# Editing an antibody Fv against a YbaB/EbfC family protein

Target, a YbaB/EbfC family DNA-binding protein from Nonomuraea deserti (possibly one domain of it): MAVSEPDAAIGRLESLTGTGESPGGRARAVVSAGGLVEEISLGPRAMRMTSQELTAEVLAAVEGARTDERRKAQQVMSEALGEAIAPDELDPDKVAARLARMLASVEALRPSGQV

Starting antibody Fv: VH: QVQLQESGPGLVKPSETLSLTCTVSGGSISDSLEEWGWIRQPPGKGLEWIGSIDHRGSTEYNPSLKSRVTISVDTSKNQFSLKMNSMTAADTAVYYCAREPEITIRGGLLDDGELFDYWGQGTLVTVSS VL: QSALTQPPSVSGAPGQRVAISCTGSSANIGAGRGVHWYQQLPRTAPKLLIYGNSLRPSGVPDRFSGSQSGTSASLVITGLQPEDEADYFCQSWDSSLKALVFGTGTKVTVL

The predicted pose of the binder on its target:
């Protein structure tokens, strides 16, 4: 794996977002790298729901967004590593640690003084 | 910016079906949780909500009109449409299409919903025998 | 009769203050549903003026303000201008009718 591939993959992973919509179409979520929720959107009819219904819709949208982010991260990692990676292997913390270790190994091989 | 434009016949005979189309530009019907509505206004009178539709085809109708109204969406053409059966003189009105924006929570801000932020210019439909 | 009732007309001289009431019920405004206001200039489509009881969209002058108390809402225009002559409608959701409802409308005349 070339040094530029892991560096590019880390940048792509850090800029990824995932989006998801609840099955009923009442809520939508956007998450960033690591599954951090950036945005919750509700349809115009959302305020007619009970608080229990609204909570279920929001949680479903967030889970969908996190699944979408993991799927996109799997694609980035598969392209960078040249191998298929299962979605559950793409825990953001594990991926970040794996990439950090790979980058450290490659950096140790670089000639001194190179930019 | 989003723009809406109504199109369809301006004259309908009694007992026939009204068919109107709203074309959306400057935005996409399929990209968000927005809903798309039809509202009418008899000449010199107030506004009446007819119904709304989302990009998935889920509809909601004013119960007073529900038995004779169908709203549909064609996301590939970025359009939504109104059909209203059994037209009478009482249905003579200007018909508007309009957008209901989604409610977005960003940084703790919550916008209110169930409002119409963009409107078409309206099309007069006359029901005349 | 109507779910949201407004006075048929109000008037004022340029520079004056006018207020438009919107009287609802426990099924709409009284249930905490947001009240929205629209301005309809002659022969034009309605335009959103106030939303969520008191918020102004970009481009709406701050001389327009809205408020809500109990089962009623109010739109206030200060510094009345000739271009404010229009019809004004309130709007909310009504849980009894299961419908979005508009007020009866108020014609504002600038003397």

The site spanned two stretches of the target. Glu21 to Arg28 formed a loop between strands, and Glu38 to Arg48 ran from a strand into a helix. The starting Fv reached it mostly through its heavy chain loops.

All structures and binding effects here were computed, and only experiments could confirm them. Numbering is sequential along each chain. Antibody residues are marked heavy or light, and unmarked residues are the target's. Each variant was built on and compared with the incumbent, the best design up to that point.

## Heavy Leu33Val/Glu102Tyr/Thr104Val/Ile105Phe

The predicted interface after these edits was about as stable as before, so the starting design remained the incumbent. In CDR-H1, the shorter heavy Val33 lost its packing on Arg28. In CDR-H3, heavy Tyr102 removed a negative charge near Glu39 and packed on Ser41, while heavy Val104 still lay against Glu39. Heavy Phe105 kept the backbone hydrogen bond to Ile40 but shifted its packing to Leu42. Heavy Glu35 also gained a salt bridge to Arg26. Gains and losses may have cancelled.

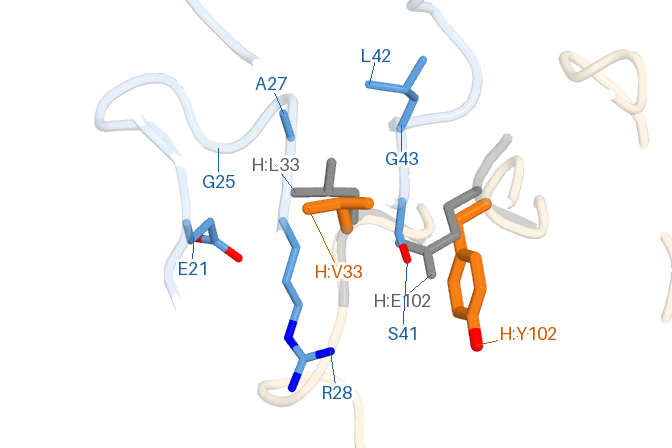
Heavy Leu33Val/Glu102Tyr near Arg28, Ser41 and Leu42, with the old binder laid onto the new pose, old side chains gray, new ones orange and target residues blue. Here and below, any dashes link polar atoms that lie close in one sampled model; the text counts only contacts that most of the models share.

## Heavy Arg56Leu/Glu100Arg/Glu102Leu/Glu114Leu

With these edits in place, the target was modelled as engaged about as well as by the incumbent, which stayed. In CDR-H2, heavy Leu56 gave up the arginine's salt bridge to Glu21 and hydrogen bonds to the Ser22 and Pro23 backbone. Heavy Leu114 lost a salt bridge to Arg48, and heavy Arg100 put a positive charge near that same residue. Possible compensation came from heavy Leu102 removing the repulsion with Glu39, heavy Asp54 pairing with Arg26, and heavy His55 packing on Glu21.

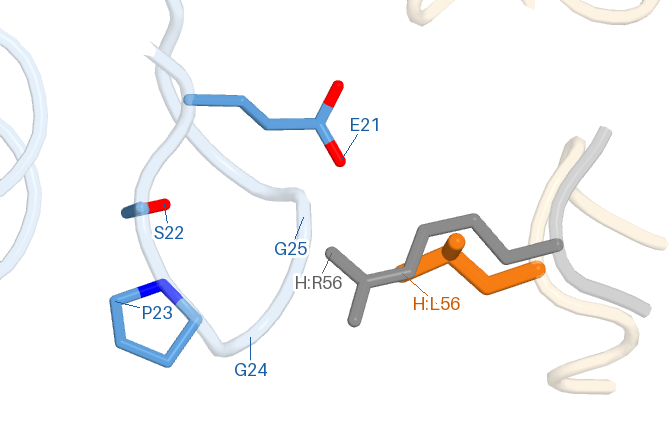
Heavy Arg56Leu beside the stretch from Glu21 to Gly25.

## Heavy Leu33Thr/Ser58Ile/Ile103Lys and light Leu100Ile

This set was predicted to make the complex far less stable and was dropped. No reliable pose emerged, so only the old contacts offer clues. Heavy Leu33 had covered a patch including Ala27 and Leu42, heavy Ser58 had hydrogen-bonded to Arg45, and heavy Ile103 had packed on Leu42. Light Leu100 had only grazed Arg48. Making the packing residues polar while removing the serine hydroxyl could explain the result.

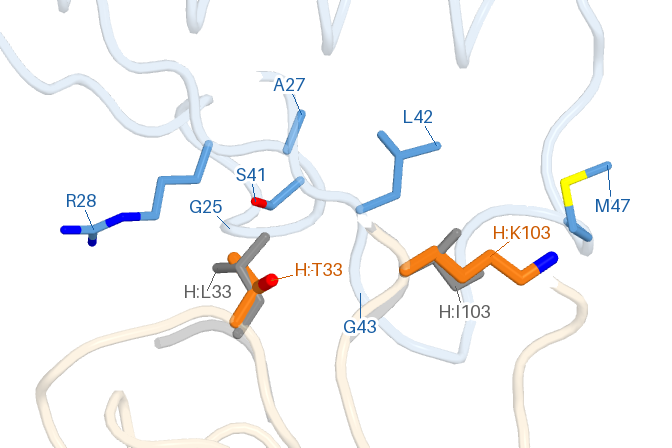
Heavy Leu33Thr/Ile103Lys with Ala27, Arg28, Leu42 and Met47.

## Heavy Glu35Asp/Ile105Thr

After this pair, the computed interface was more stable, and the variant became the incumbent. Heavy Asp35 kept the salt bridge to Arg45 and the packing on Pro44, though it no longer packed on Arg45. Heavy Thr105 only brushed Ile40, where isoleucine had packed and made a backbone hydrogen bond. A shorter acid may hold its salt bridge with less loss of flexibility, but the contacts did not explain the gain.

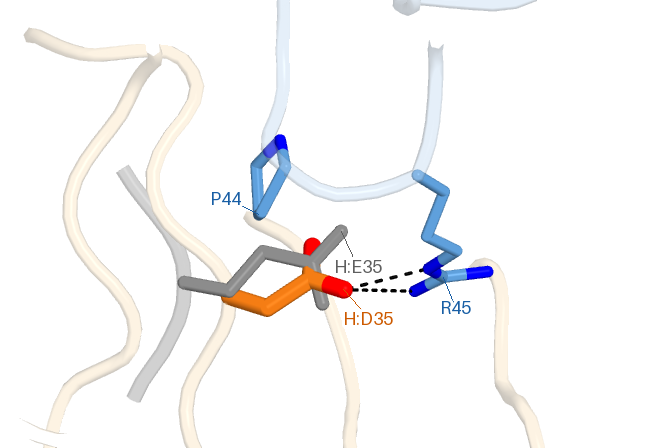
Heavy Glu35Asp next to Pro44 and Arg45.

## Heavy Ser58Thr and light Leu100Phe

Predicted engagement with these edits matched the incumbent's, and neither was kept. Heavy Thr58 retained the backbone hydrogen bond to Arg45 but lost the other bond serine had made to it. Light Phe100, like the leucine, hardly reached Arg48. A salt bridge from heavy Glu60 to Arg45, plus packing of heavy Ile103 and Glu114 on Met47, may have made up the difference.

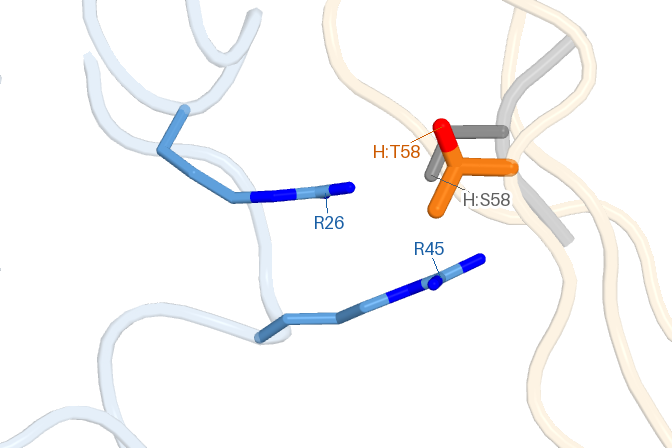
Heavy Ser58Thr with Arg26 and Arg45.

## Heavy Glu34Asp/Ile103Val/Thr104Ile and light Ser95Asp

With these edits, the complex was expected to be more stable, and all were carried forward. Heavy Ile104 packed on Glu39, where threonine had made no steady contact in the incumbent. Heavy Val103 preserved the backbone hydrogen bond to Leu42. Heavy Asp34 remained marginal at Pro44, and light Asp95 made no lasting contact.

Elsewhere, heavy Glu114 packed on Pro44, and light Arg33 traded an unfavorable approach to Arg48 for a hydrogen bond to the Met47 backbone. Added packing and reduced repulsion were plausible contributors. Valine and isoleucine also favor extended backbones, which could suit pairing with a target strand.

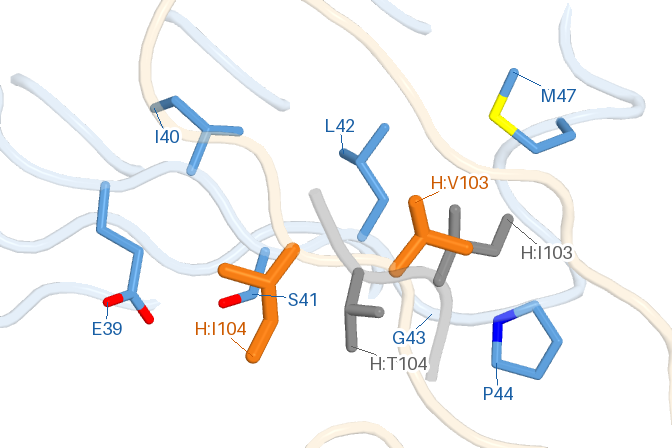
Heavy Ile103Val/Thr104Ile along the stretch from Glu39 to Pro44.

## Heavy Arg56Asn/Val103Leu and light Trp93Tyr/Leu100Glu

The modelled interface came out about as stable as before, leaving the incumbent in place. In CDR-L3, light Tyr93 added a hydrogen bond to its packing on Arg48, and light Glu100 formed a salt bridge there. Heavy Leu103 kept its backbone bond and packed on Pro44. However, heavy Asn56 lost the arginine's hold on Glu21 and the adjoining loop, heavy Asp54 lost its salt bridge to Arg26, and heavy Glu114 stopped packing on Arg48. Gains at one end of the site apparently offset losses at the other.

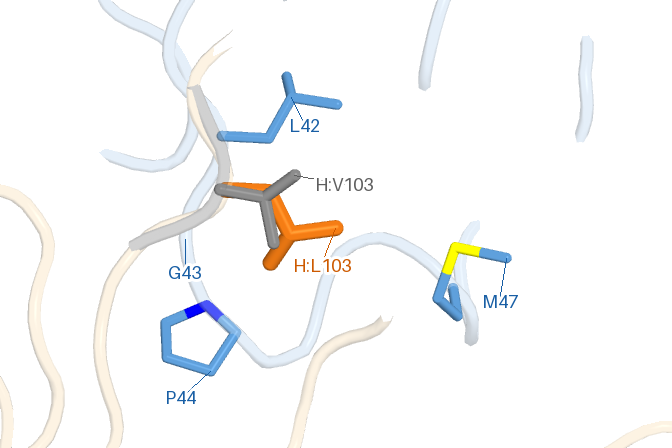
Heavy Val103Leu near Leu42, Pro44 and Met47.

## Heavy His55Tyr/Thr105Ile/Leu115Gly and light Arg33Tyr

Carrying these edits, the Fv was predicted to engage the target better, and it became the incumbent. Heavy Tyr55 kept histidine's hydrogen bond to Glu21 and added packing. In CDR-L1, light Tyr33 gave up the bond to Met47 and packed on Arg48, a sensible pairing because aromatic rings sit well against arginine.

Heavy Ile105 restored the starting residue. It kept the backbone bond to Ile40 that threonine had by then formed, though not the packing. Heavy position 115 made no steady contact either way. Heavy Leu33 lost its packing on Glu21, and heavy Glu114 its packing on Pro44 and Arg48. The tyrosines offered a plausible explanation, but neither was tested alone.

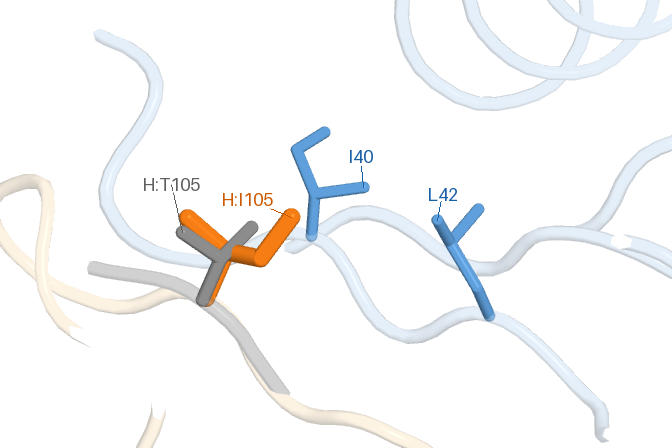
Heavy Thr105Ile beside Ile40 and Leu42.

## Heavy Leu33Asn/Ile53Glu

This pair left the complex less stable in the prediction and was discarded. Heavy Asn33 hydrogen-bonded to Arg28 and the Gly25 backbone, but abandoned leucine's packing on Ala27, Arg28 and Ser41 through Gly43. Heavy Glu53 stayed at the fringe of Arg45 without forming a salt bridge. Heavy Asp31 and Arg56 lost bonds to Arg28 and Pro23, respectively, and heavy Tyr55 stopped packing on Glu21. Polar contacts seemed a poor exchange for broad hydrophobic packing.

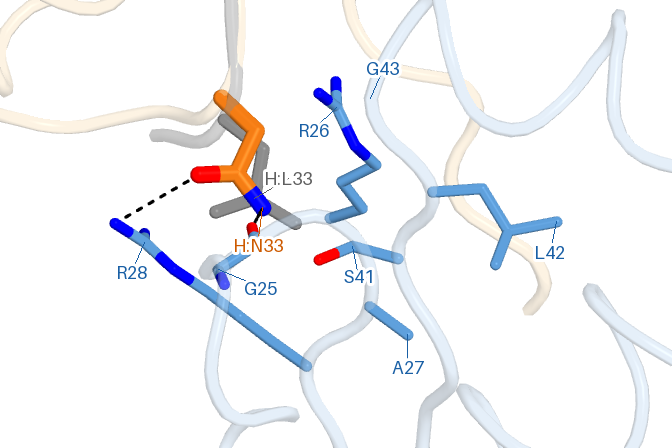
Heavy Leu33Asn among Gly25, Arg28, Ser41 and Leu42.

## Heavy Ser32Pro/Asp35Tyr/Ile104Thr/Arg106Lys

The interface after these edits was computed to be far less stable, and the incumbent stood. The variant had no trustworthy pose. Heavy Tyr35 could not replace aspartate's salt bridge to Arg45, and heavy Pro32 may have distorted CDR-H1. Heavy Ile104 had packed on Glu39 and heavy Arg106 had formed a salt bridge with it, so both of those contacts were also at risk.

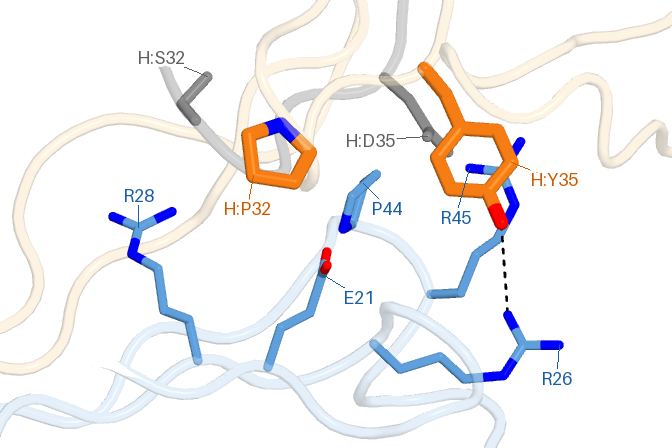
Heavy Asp35Tyr/Ser32Pro with Arg26, Arg28, Pro44 and Arg45.

## Heavy Leu33Val/Arg56Tyr

With this pair, predicted engagement fell below the incumbent's, and it was set aside. Heavy Val33 no longer packed on Ala27 or Arg28. Heavy Tyr56 packed on Gly24 and Gly25, but reduced the Glu21 salt bridge to a hydrogen bond and lost the bond to Pro23. Earlier variants had tolerated heavy Val33 or the loss of heavy Arg56, perhaps because they gained compensating contacts.

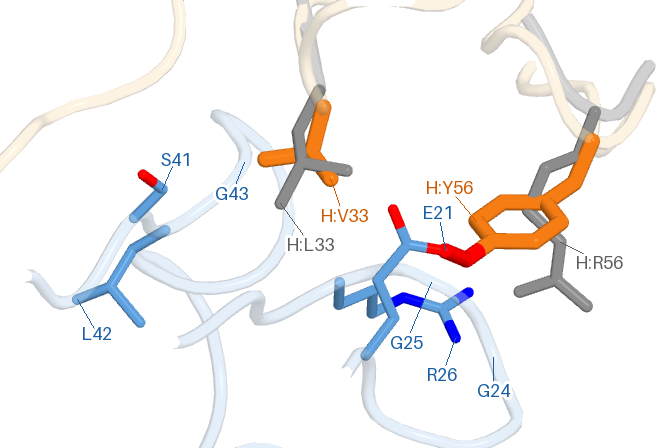
Heavy Leu33Val/Arg56Tyr with Glu21, Gly24, Gly25 and Leu42.

## Heavy Glu100Met/Glu102Leu

These edits were expected to make the complex less stable and were not kept. Heavy Met100 packed on Pro44 as glutamate had, and heavy Leu102 turned a glancing contact with Ser41 into packing. The contacts did not account for the decline. Losing negative charge near an arginine-rich site might matter, although an earlier variant lost both acids with no net cost.

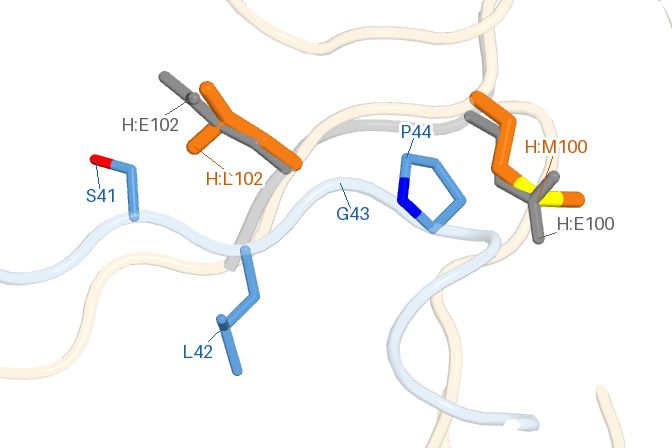
Heavy Glu102Leu/Glu100Met along Ser41 to Pro44.

## Heavy Asp34Tyr/Ile105Ser

The predicted interface was far less stable after this pair, so the incumbent stayed. No dependable pose was found. Heavy Asp34 had scarcely touched Pro44, but a bulky ring there may have disturbed CDR-H1. Heavy Ile105 had bonded to Ile40 through its backbone, and serine favors strands less than the isoleucine, threonine or phenylalanine tolerated there. Either edit could have been responsible.

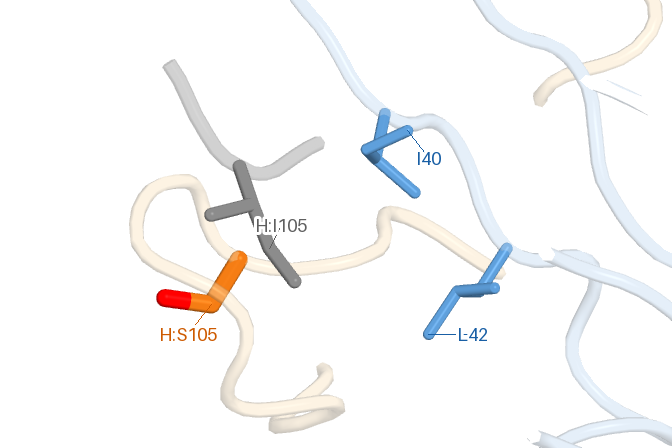
Heavy Ile105Ser near Ile40 and Leu42, with the variant laid onto the earlier design's pose.

## Heavy Leu33Pro/Asp35Gln/Ser58Ala/Ile105Val

With these edits, modelled engagement was far worse than the incumbent's, and they were dropped. Again the pose was too uncertain to read. Heavy Gln35 removed the charge paired with Arg45, and heavy Ala58 removed a hydroxyl facing the same residue. Heavy Pro33 replaced the broadly packing leucine and constrained the backbone. Heavy Val105 looked the mildest change, though its effect could not be separated.

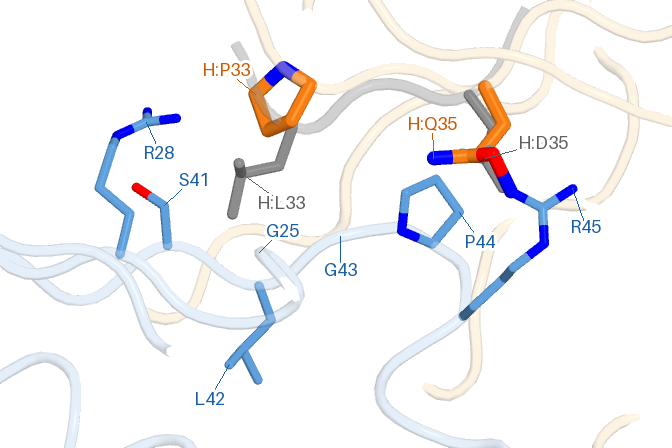
Heavy Leu33Pro/Asp35Gln with Arg28, Leu42, Pro44 and Arg45.

## The resulting design

The best design overall was the one produced by heavy His55Tyr/Thr105Ile/Leu115Gly and light Arg33Tyr: VH: QVQLQESGPGLVKPSETLSLTCTVSGGSISDSLDDWGWIRQPPGKGLEWIGSIDYRGSTEYNPSLKSRVTISVDTSKNQFSLKMNSMTAADTAVYYCAREPEVIIRGGLLDDGEGFDYWGQGTLVTVSS VL: QSALTQPPSVSGAPGQRVAISCTGSSANIGAGYGVHWYQQLPRTAPKLLIYGNSLRPSGVPDRFSGSQSGTSASLVITGLQPEDEADYFCQSWDDSLKALVFGTGTKVTVL

Relative to the start, it carried heavy Glu34Asp/Glu35Asp/His55Tyr/Ile103Val/Thr104Ile/Leu115Gly and light Arg33Tyr/Ser95Asp. It was predicted to bind far better, with a confidently modelled interface.

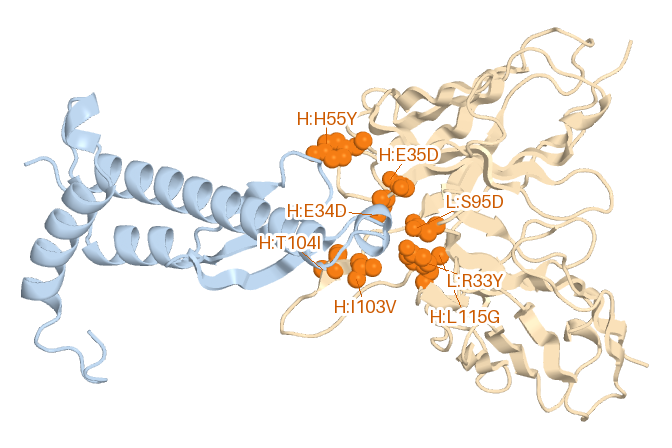
The whole final complex, with the target pale blue, the binder pale orange and side chains that differ from the start as orange spheres.

## What this target wants from a binder

The predictions favored leucine at heavy 33, covering Ala27, Arg28 and Ser41 through Gly43, and strand-friendly residues at heavy 103 to 105, pairing backbone to backbone with Leu42 and Ile40. Around that center, they favored matching the target's charges. Heavy Asp35 and Ser58 held Arg45, heavy Asp54 met Arg26, heavy Tyr55 and Arg56 met Glu21, and heavy Arg106 met Glu39. Arg48 suited an acid at heavy 60 and aromatic rings at light 33 and 93.

Since edits came in groups, the cautions are inferences. The predictions argued against polar residues or proline at heavy 33, losing the acid at heavy 35 or the hydroxyl at heavy 58, and giving up heavy Arg56 without compensation. Swapping heavy Glu100 and Glu102 for hydrophobic residues was also disfavored.